Scientist: The target is a TetR family transcription regulator from Halomonadaceae: MSSTTTPALRRVLNAAVVQFARHGYEGASLSRIAADAGIRKASLYSHVKSKDELFLAVFEDALEVEARFAHECFEAPEPTLPGLRYCESLLARYADSDHFRFLLRTSYIPPESLFHELQEGYEGYMQQLLMDFTAALRRHVGGGLADQDAEVMGHAYMGLVDSLHVALIYIGQERFEARVDALERLMNESIERLVAGARHD

The starting binder is a nanobody: EVQLVESGGGVVQPGGSLRLSCVASRINSFGIGKAWYRQTPGNQRDWLATIKILFDTDYADSVKGRFTVSRDNAKNTVYLQMNSLRPEDTALYYCRDIFGAYWGQGTLVTVSS

This is the structural model for those sequences.
């Protein structure tokens, strides 16, 4: 898979995500981004025509990075419950990834001029999670899983992930971990019923 | 609500060319990257090409060298130039934001002798 992203553009995107994640749209400075990328501000304009365009390019990049991370959480076998590895990874990911902090913070408080683009991109990220969870659930339960049960469980999982994303921004580590534990218990009870039902049918 | 409308499909002989267009409903908005897909009856949609907001492109192996994606951000339009068309390129063609949730009506391309 080849890419046309130049090394200079990559440095710009990497510098920009740090600035936007730390300072938000309004607080980020194109002059600081250029300096951090090791280029002149005038050279930055050869890559982007505006702060909005740069912000959207950074958002696009963050979606790709974090969608890949999320998908990888579902690739390996999950010894306990489908979807738990993603949920358990979120606290560390939020601490370690400028892309993830940027993605979540921007999705909840978007600049007005970019609201629709950001909403649509975040919905797509969540839709990918739903697809990965549903596939993992079907593998776990087996051939007796009815489509309507998979749909109900998928909606429940999305609600749980939404709650965890909010918790990363607003509720702190202790409450986050307690929430994950509670959700694991509820999901386990529901999935056990689906497994038992599939075996009898 | 952002809607993408595909157009430019039609009937063409093998070896021919077509240019498809994908127009976003909001003229003044910068969209994130767009991707082209195609679908034949009874099959899932196949990804063909992506163009990012800063013009990076990527292509499926099946169309690399024959298809070219481009974008005009001032017109909020993405294009797919299809050259050296083959009968197996016959499909309904869709454009979508790379992380969008919706599919449009698509535009039909028929390649037949």
């Amino acid at each position: 898979m080849s890419s046309t992203t130049t090394p200079a553009l990559r440095r710009v995107l990497n510098a920009a995500v740090v600035q936007f994640a730390r300072h938000g749209y309004e607080g980020a400075s194109l002059s600081r981004i250029a300096a951090d990328a090791g280029i002149r501000k005038a050279s930055l304009y050869s890559h982007v025509k505006s702060k909005d365009e740069l912000f959207l390019a950074v958002f696009e990049d963050a979606l790709e990075v974090e969608a890949r991370f999320a998908h990888e959480c579902f690739e390996a076998p999950e010894p306990t419950l489908p979807g738990l590895r993603y949920c358990e990874s979120l606290l560390a990911r939020y601490a370690d990834s400028d892309h993830f902090r940027f993605l979540l913070r921007t999705s909840y408080i978007p600049p007005e001029s970019l609201f629709h683009e950001l909403q649509e991109g975040y919905e797509g990220y969540m839709q990918q999670l739903l697809m990965d969870f549903t596939a993992a659930l079907r593998r776990h339960v087996g051939g007796g899983l009815a489509d309507q049960d998979a749909e109900v469980m998928g909606h429940a999982y999305m609600g749980l992930v939404d709650s965890l994303h909010v918790a990363l921004i607003y509720i702190g580590q202790e409450r986050f971990e307690a929430r994950v534990d509670a959700l694991e218990r509820l999901m386990n009870e529901s999935i056990e019923r689906l497994v038992a039902g599939a075996r009898h049918d | 609500e952002v809607q993408l409308v595909e157009s430019g499909g039609g009937v063409v002989q093998p070896g021919g060319s077509l240019r498809l267009s994908c127009v976003a409903s909001r003229i003044n908005s910068f969209g994130i990257g767009k991707a082209w897909y195609r679908q034949t009856p009874g099959n899932q949609r196949d990804w063909l090409a992506t163009i990012k907001i800063l013009f990076d492109t990527d292509y499926a192996d099946s169309v690399k060298g024959r298809f070219t994606v481009s974008r005009d951000n001032a017109k909020n339009t993405v294009y797919l130039q299809m050259n050296s068309l083959r009968p197996e390129d016959t499909a309904l063609y869709y454009c979508r934001d790379i992380f969008g949730a919706y599919w449009g009506q698509g535009t039909l391309v028929t390649v037949s002798s």

Where do they meet?

Colleague: On a mostly helical, acidic surface, where target E53, E60, E64, E117 and E120 lie among nonpolar residues such as L9, L56 and L63. All three binder CDR loops take part. Numbering runs sequentially along each chain, without an antibody scheme. The structures and binding effects here are all computed, and none is measured.

Scientist: Call the best design so far the reference. In CDR3, binder F99 rests against target L63, E64 and A67. Does F99V leave binding unchanged?

Colleague: No, predicted binding rises sharply, and this becomes the reference. V99 keeps those contacts and adds target Y125. Binder I98 reaches target E64, and binder A101 reaches target Q127 and M131, though binder D56 loses a hydrogen bond to the target T5 backbone. The smaller side chain probably lets CDR3 settle closer.

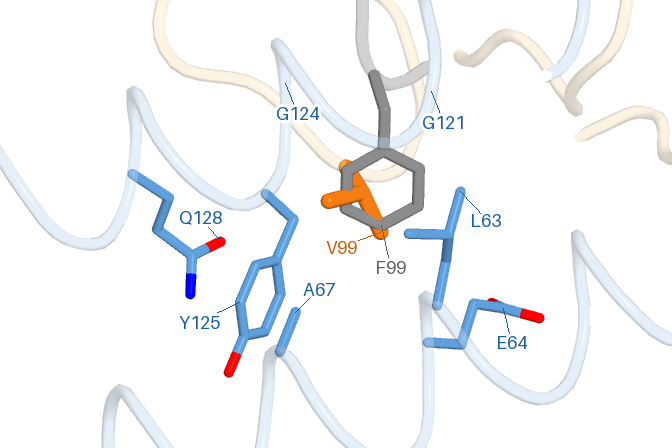
F99V near target L63, E64, A67 and Y125, with the old side chain gray, the new one orange and target residues blue. Dashes in these pictures mark polar contacts in a single prediction; the discussion ignores those that don't recur across predictions.

Scientist: Binder G33 in CDR1 and I53 in CDR2 both hydrogen-bond through their backbones to target E60, and I53 lies against target L56, A57 and E60. Does G33Y/I53N hurt binding?

Colleague: Yes, predicted binding suffers badly. No reliable bound arrangement emerges, so new contacts are unknown. Added bulk at 33 or lost nonpolar contact at 53 could be responsible.

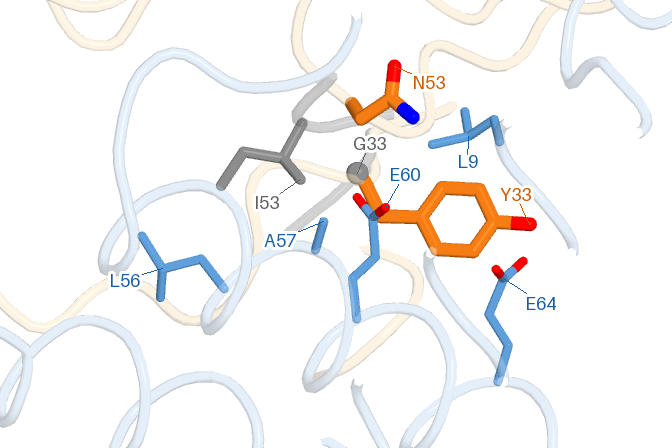
G33Y/I53N laid onto the earlier pose, near target L56, A57 and E60.

Scientist: Binder L54, in CDR2, sits among target L9, V48, E53 and A57, while binder G33 bonds to target E60. True or false: G33T/L54R binds less tightly than the reference.

Colleague: True, by a large predicted margin, and its placement is uncertain. Arginine may fit poorly in that partly nonpolar pocket, but its effect cannot be separated from the threonine's.

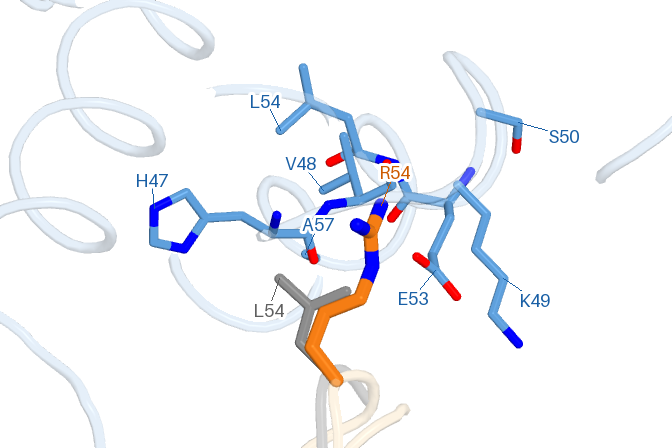
L54R laid onto the earlier pose, near target V48, E53 and A57.

Scientist: Binder G100 in CDR3 only grazes target G124 and Q128. Which binds more tightly, G100R or the reference?

Colleague: The reference is predicted to. R100 forms a salt bridge with target E120, and binder F30 gains target L114, but binder I98 and V99 lose target E64, and V99 also loses target A67. Accommodating arginine seems to disturb the loop's packing.

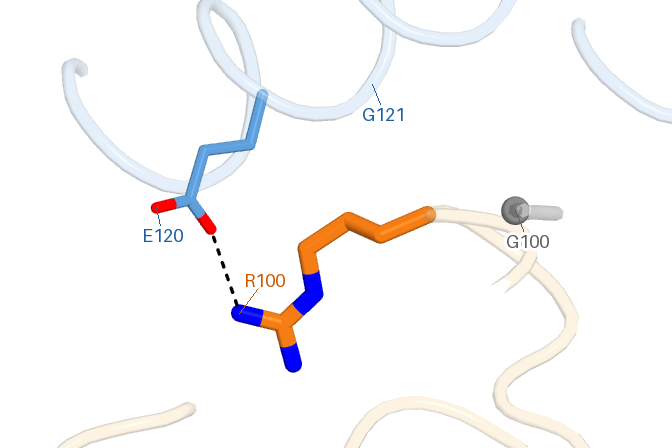
G100R near target E120 and G121, with the old binder laid onto the new pose.

Scientist: Binder S29 in CDR1 brushes target E120. Binder K52 in CDR2 lies against target E60 and forms a salt bridge with E64. Does S29K/K52R leave binding unchanged?

Colleague: No, modelled binding goes up, and both replacements join F99V in the reference. R52 keeps lysine's contacts, and the K29 backbone hydrogen-bonds to target E117. Binder N28 gains a hydrogen bond to target E120, and binder D56 meets target L9. Extra positive charge may suit this acidic surface, as may arginine's broader charged group, but neither replacement can be credited alone.

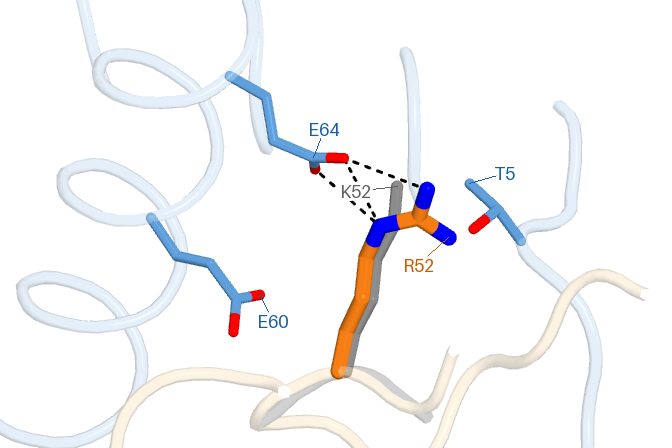
K52R beside target T5, E60 and E64.

Scientist: Binder F30 in CDR1 touches target E53 and L56, with a backbone hydrogen bond to E117. Binder I98 touches target E60 and E64. Does F30Y/I98K hurt binding?

Colleague: No, predicted binding is essentially unchanged, so the reference stays. Y30 hydrogen-bonds to target D52, while K98 keeps only target E60, without a salt bridge. Binder V99 trades target A67 and Y125 for F59. Gains and losses may cancel.

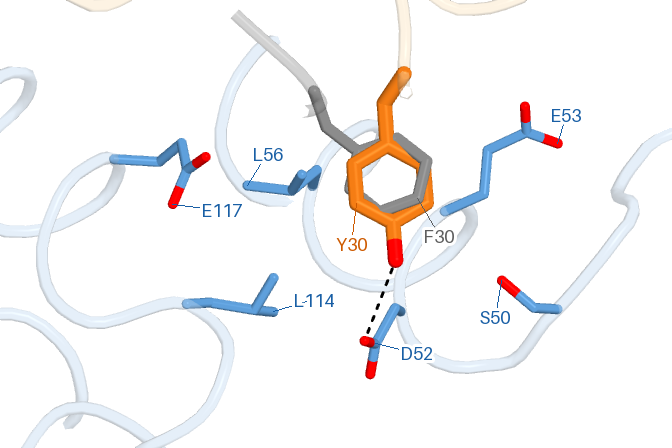
F30Y beside target D52, E53 and L56.

Scientist: Binder R52 leans on target E60 and pairs with E64. True or false: R52F binds less tightly than the reference.

Colleague: True, predicted binding is far weaker, with no dependable placement. Phenylalanine cannot form a salt bridge, and a nonpolar ring probably suits these glutamates poorly.

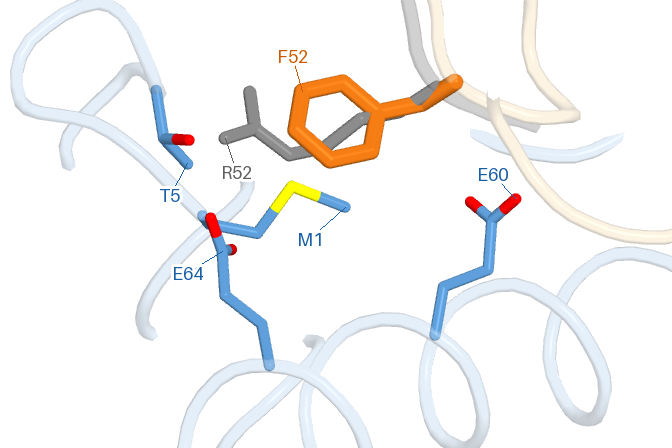
R52F beside target T5, E60 and E64.

Scientist: Return to binder F30, against target E53 and L56. Which binds more tightly, F30Y alone or the reference?

Colleague: Neither; they look equivalent in the predictions. Y30 keeps that packing and hydrogen-bonds to target S50. The hydroxyl may simply exchange a bond with water for one with the target. F30 stays.

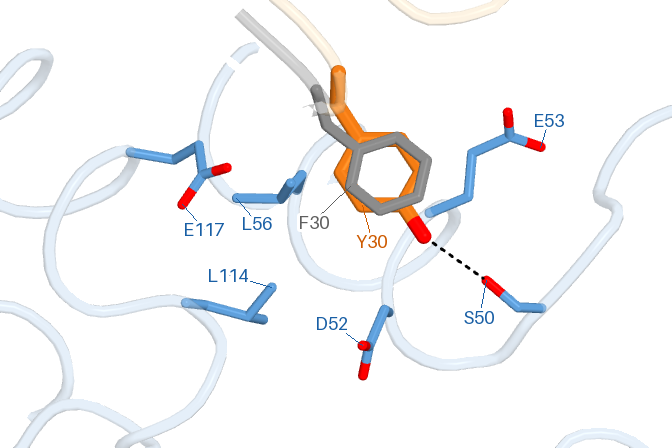
F30Y beside target S50, E53 and L56.

Scientist: Binder G33 holds target E60 through its backbone. Does G33Y alone leave binding unchanged?

Colleague: No, computed binding falls steeply. Y33 keeps the bond and also lies against E60. Binder F30 loses target E53, and contact with target L63 passes from binder V99 to I98. Those shifts hardly explain so large a drop; perhaps the position needs glycine's small size or backbone freedom.

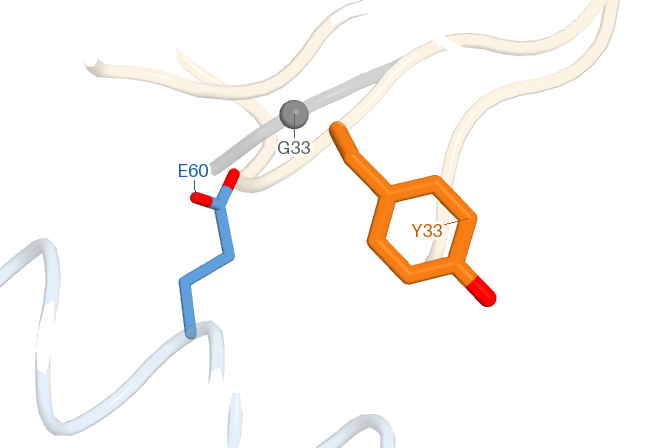
G33Y beside target E60.

Scientist: At that same backbone contact with target E60, does G33N hurt binding?

Colleague: Yes, the predicted loss is again large, and the binder has no trustworthy placement. Even a modest polar side chain seems unwelcome, which supports a need for glycine.

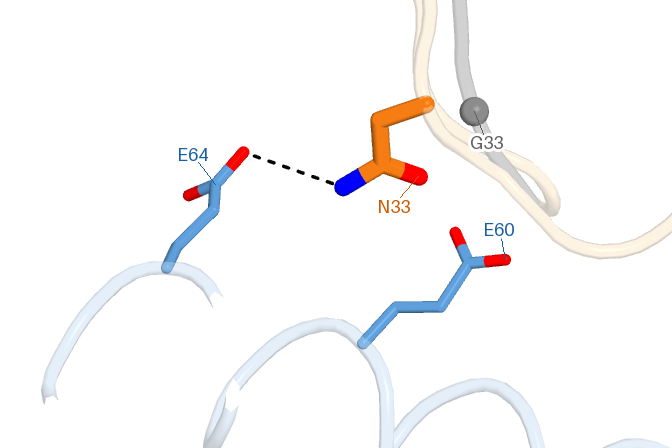
G33N beside target E60 and E64.

Scientist: Binder L54 contacts target L9, V48, E53 and A57, and binder V99 contacts target L63, E64, A67 and Y125. True or false: L54F/V99I binds less tightly than the reference.

Colleague: True, it is expected to bind far less tightly, and its contacts cannot be read reliably. Both replacements stay nonpolar but add bulk, so crowding at either site is plausible.

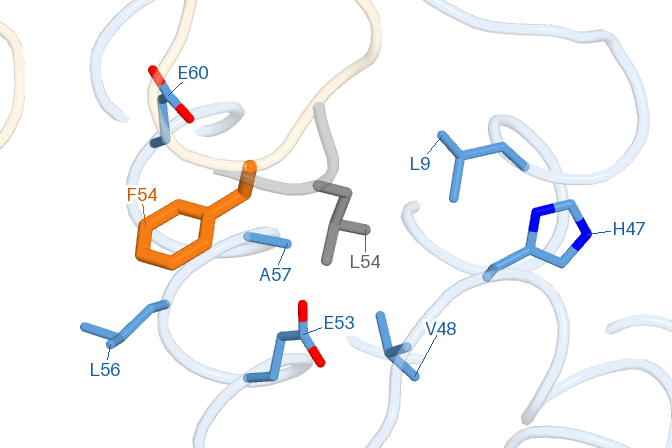
L54F among target L9, V48, E53 and A57.

Scientist: Binder R52 has its salt bridge to target E64. Which binds more tightly, R52H or the reference?

Colleague: The reference, by a wide predicted margin. H52 touches and hydrogen-bonds to target E60, but the bridge is gone. Histidine is shorter and mostly neutral, so this result and R52F both suggest a need for a long, positive side chain.

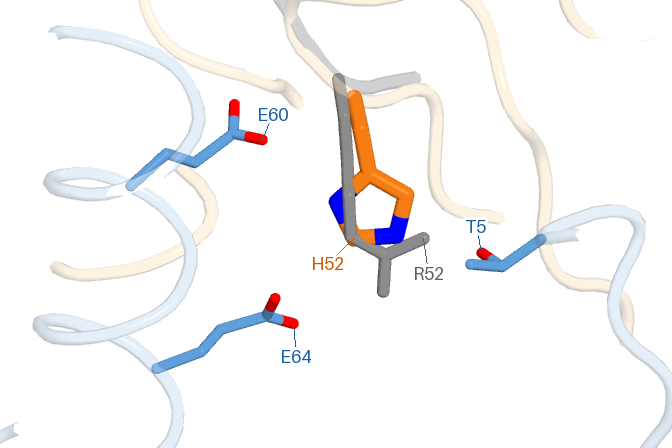
R52H beside target T5, E60 and E64.

Scientist: Binder L54 occupies the pocket formed by target L9, V48, E53 and A57. Does L54A leave binding unchanged?

Colleague: No, predicted binding goes down. A54 only skims target L9 and H47, probably leaving empty the space that leucine fills.

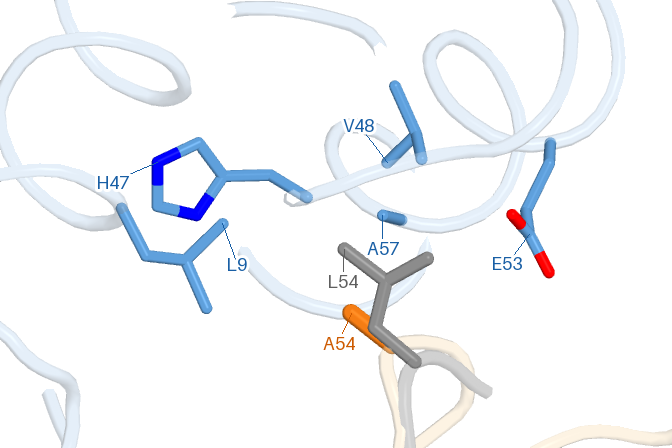
L54A among target L9, H47, V48 and A57.

Scientist: Its CDR2 neighbour, binder F55, has no consistent target contact. Does F55D hurt binding?

Colleague: No, computed binding is about the same, and F55 stays. D55 makes no lasting contact either, which probably explains why such different chemistry is tolerated.

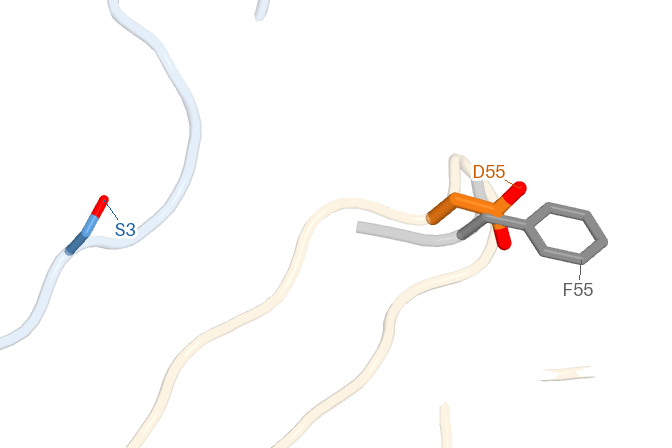
F55D near target S3.

Scientist: Binder N28 in CDR1 touches target E117 and hydrogen-bonds to E120, while binder G100 just brushes target G124. True or false: N28G/G100R binds less tightly than the reference.

Colleague: True, according to the prediction. G28 loses steady contact, R100 forms a salt bridge with target E120, and binder A101 loses target Q127. That bridge again comes without a net gain. Since G100R alone already lowers predicted binding, the share of N28G is unclear.

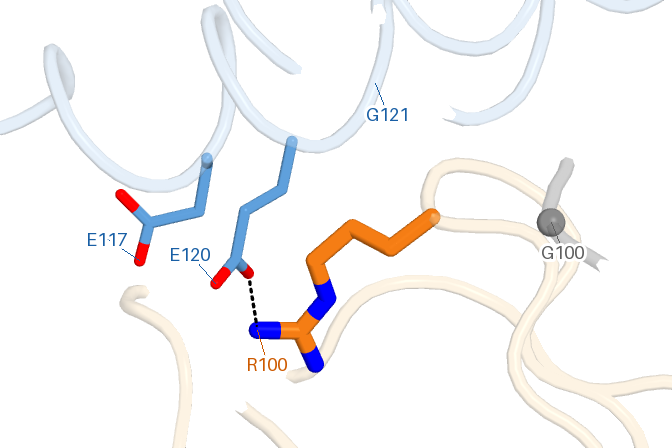
G100R near target E117, E120 and G121, with the old binder laid onto the new pose.

Scientist: Binder F30 rests on target E53 and L56, and its backbone bonds to E117. Which binds more tightly, F30K or the reference?

Colleague: Neither; predicted binding is similar, and the reference stays. K30 lies against target L56 and E117, while binder D56 loses its packing against target T5. Lysine's carbon chain may stand in for the ring.

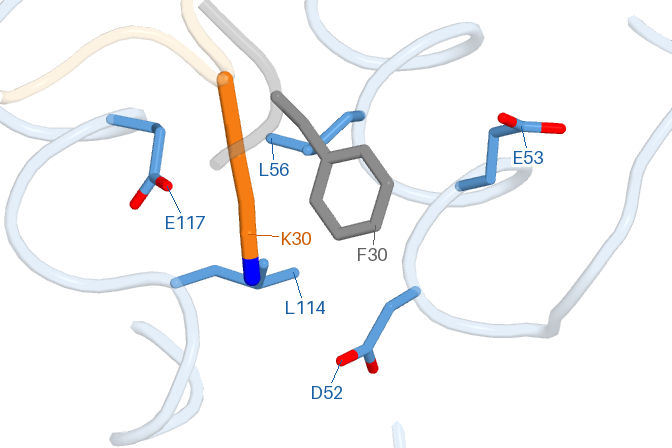
F30K beside target E53, L56 and E117.

Scientist: Binder L54 nestles against target L9, V48, E53 and A57, whereas binder F55 has no steady partner. Does L54N/F55V leave binding unchanged?

Colleague: No, predicted binding drops greatly, with no convincing bound arrangement. Given the tolerance of F55D, polar asparagine in the leucine pocket is the likelier cause, though this trial does not isolate it.

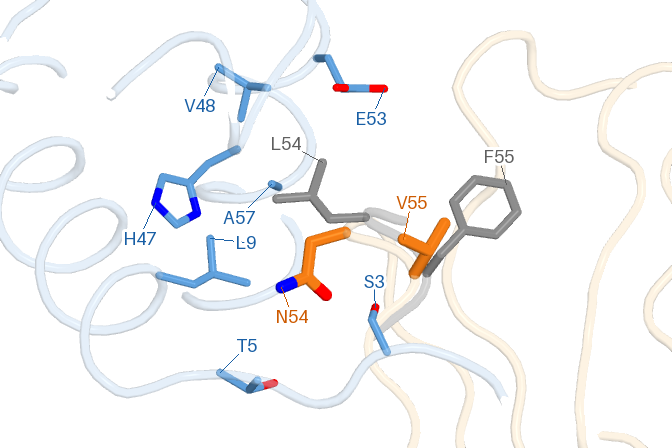
L54N/F55V laid onto the earlier pose, near target L9, V48 and A57.

Scientist: Binder F30 touches target E53 and L56, and binder A101 in CDR3 touches target Q127 and M131. Does F30Y/A101Q hurt binding?

Colleague: No, modelled binding is essentially unchanged, and neither replacement is kept. Y30 adds target D52, and Q101 shifts to target G124. Binder V99 trades target A67 and Y125 for E60, and binder N28 loses its bond to target E120. With F30Y neutral alone, glutamine appears tolerated despite the rearrangement.

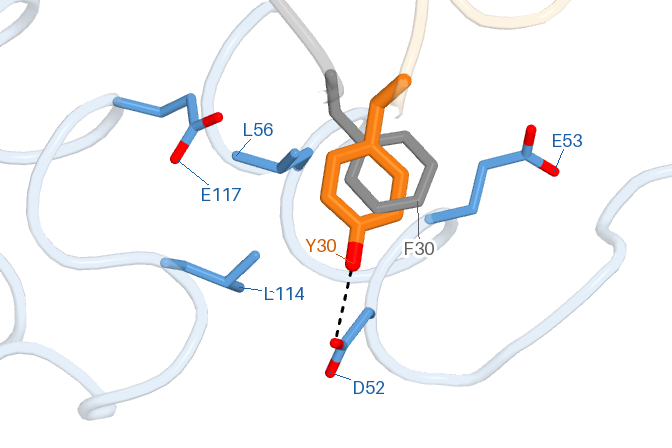
F30Y beside target D52, E53 and L56.

Scientist: Which design is best overall?

Colleague: S29K/K52R/F99V, which is predicted to bind far better than the start, with moderate confidence in its interface: EVQLVESGGGVVQPGGSLRLSCVASRINKFGIGKAWYRQTPGNQRDWLATIRILFDTDYADSVKGRFTVSRDNAKNTVYLQMNSLRPEDTALYYCRDIVGAYWGQGTLVTVSS

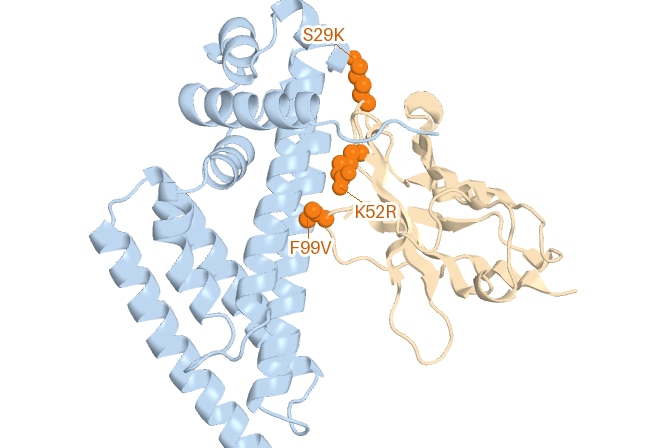
The final complex, with the target pale blue, the binder pale orange and side chains that differ from the start as orange spheres.

Scientist: What does this target want from a binder?

Colleague: The predictions favor snug nonpolar packing alongside well-placed positive charge. In CDR3, that means compact valine at 99, against target L63, A67 and Y125. In CDR2, it means leucine at 54 for the pocket around target L9, V48 and A57, and a long, positive side chain at 52 to reach target E64. Binder G33 and I53 hold target E60 through their backbones, and glycine is strongly preferred at 33. Binder N28 and K29 engage target E117 and E120, although their separate contributions are unknown.

Binder positions 30, 55 and apparently 101 allow some variation. The predictions argue against adding a side chain at 33, removing the charge at 52, shrinking 54 or placing arginine at 100. Larger or polar residues at 54 also look risky, though that evidence comes only from paired replacements. Even on this acidic surface, a new salt bridge does not appear to pay when it costs neighbouring packing.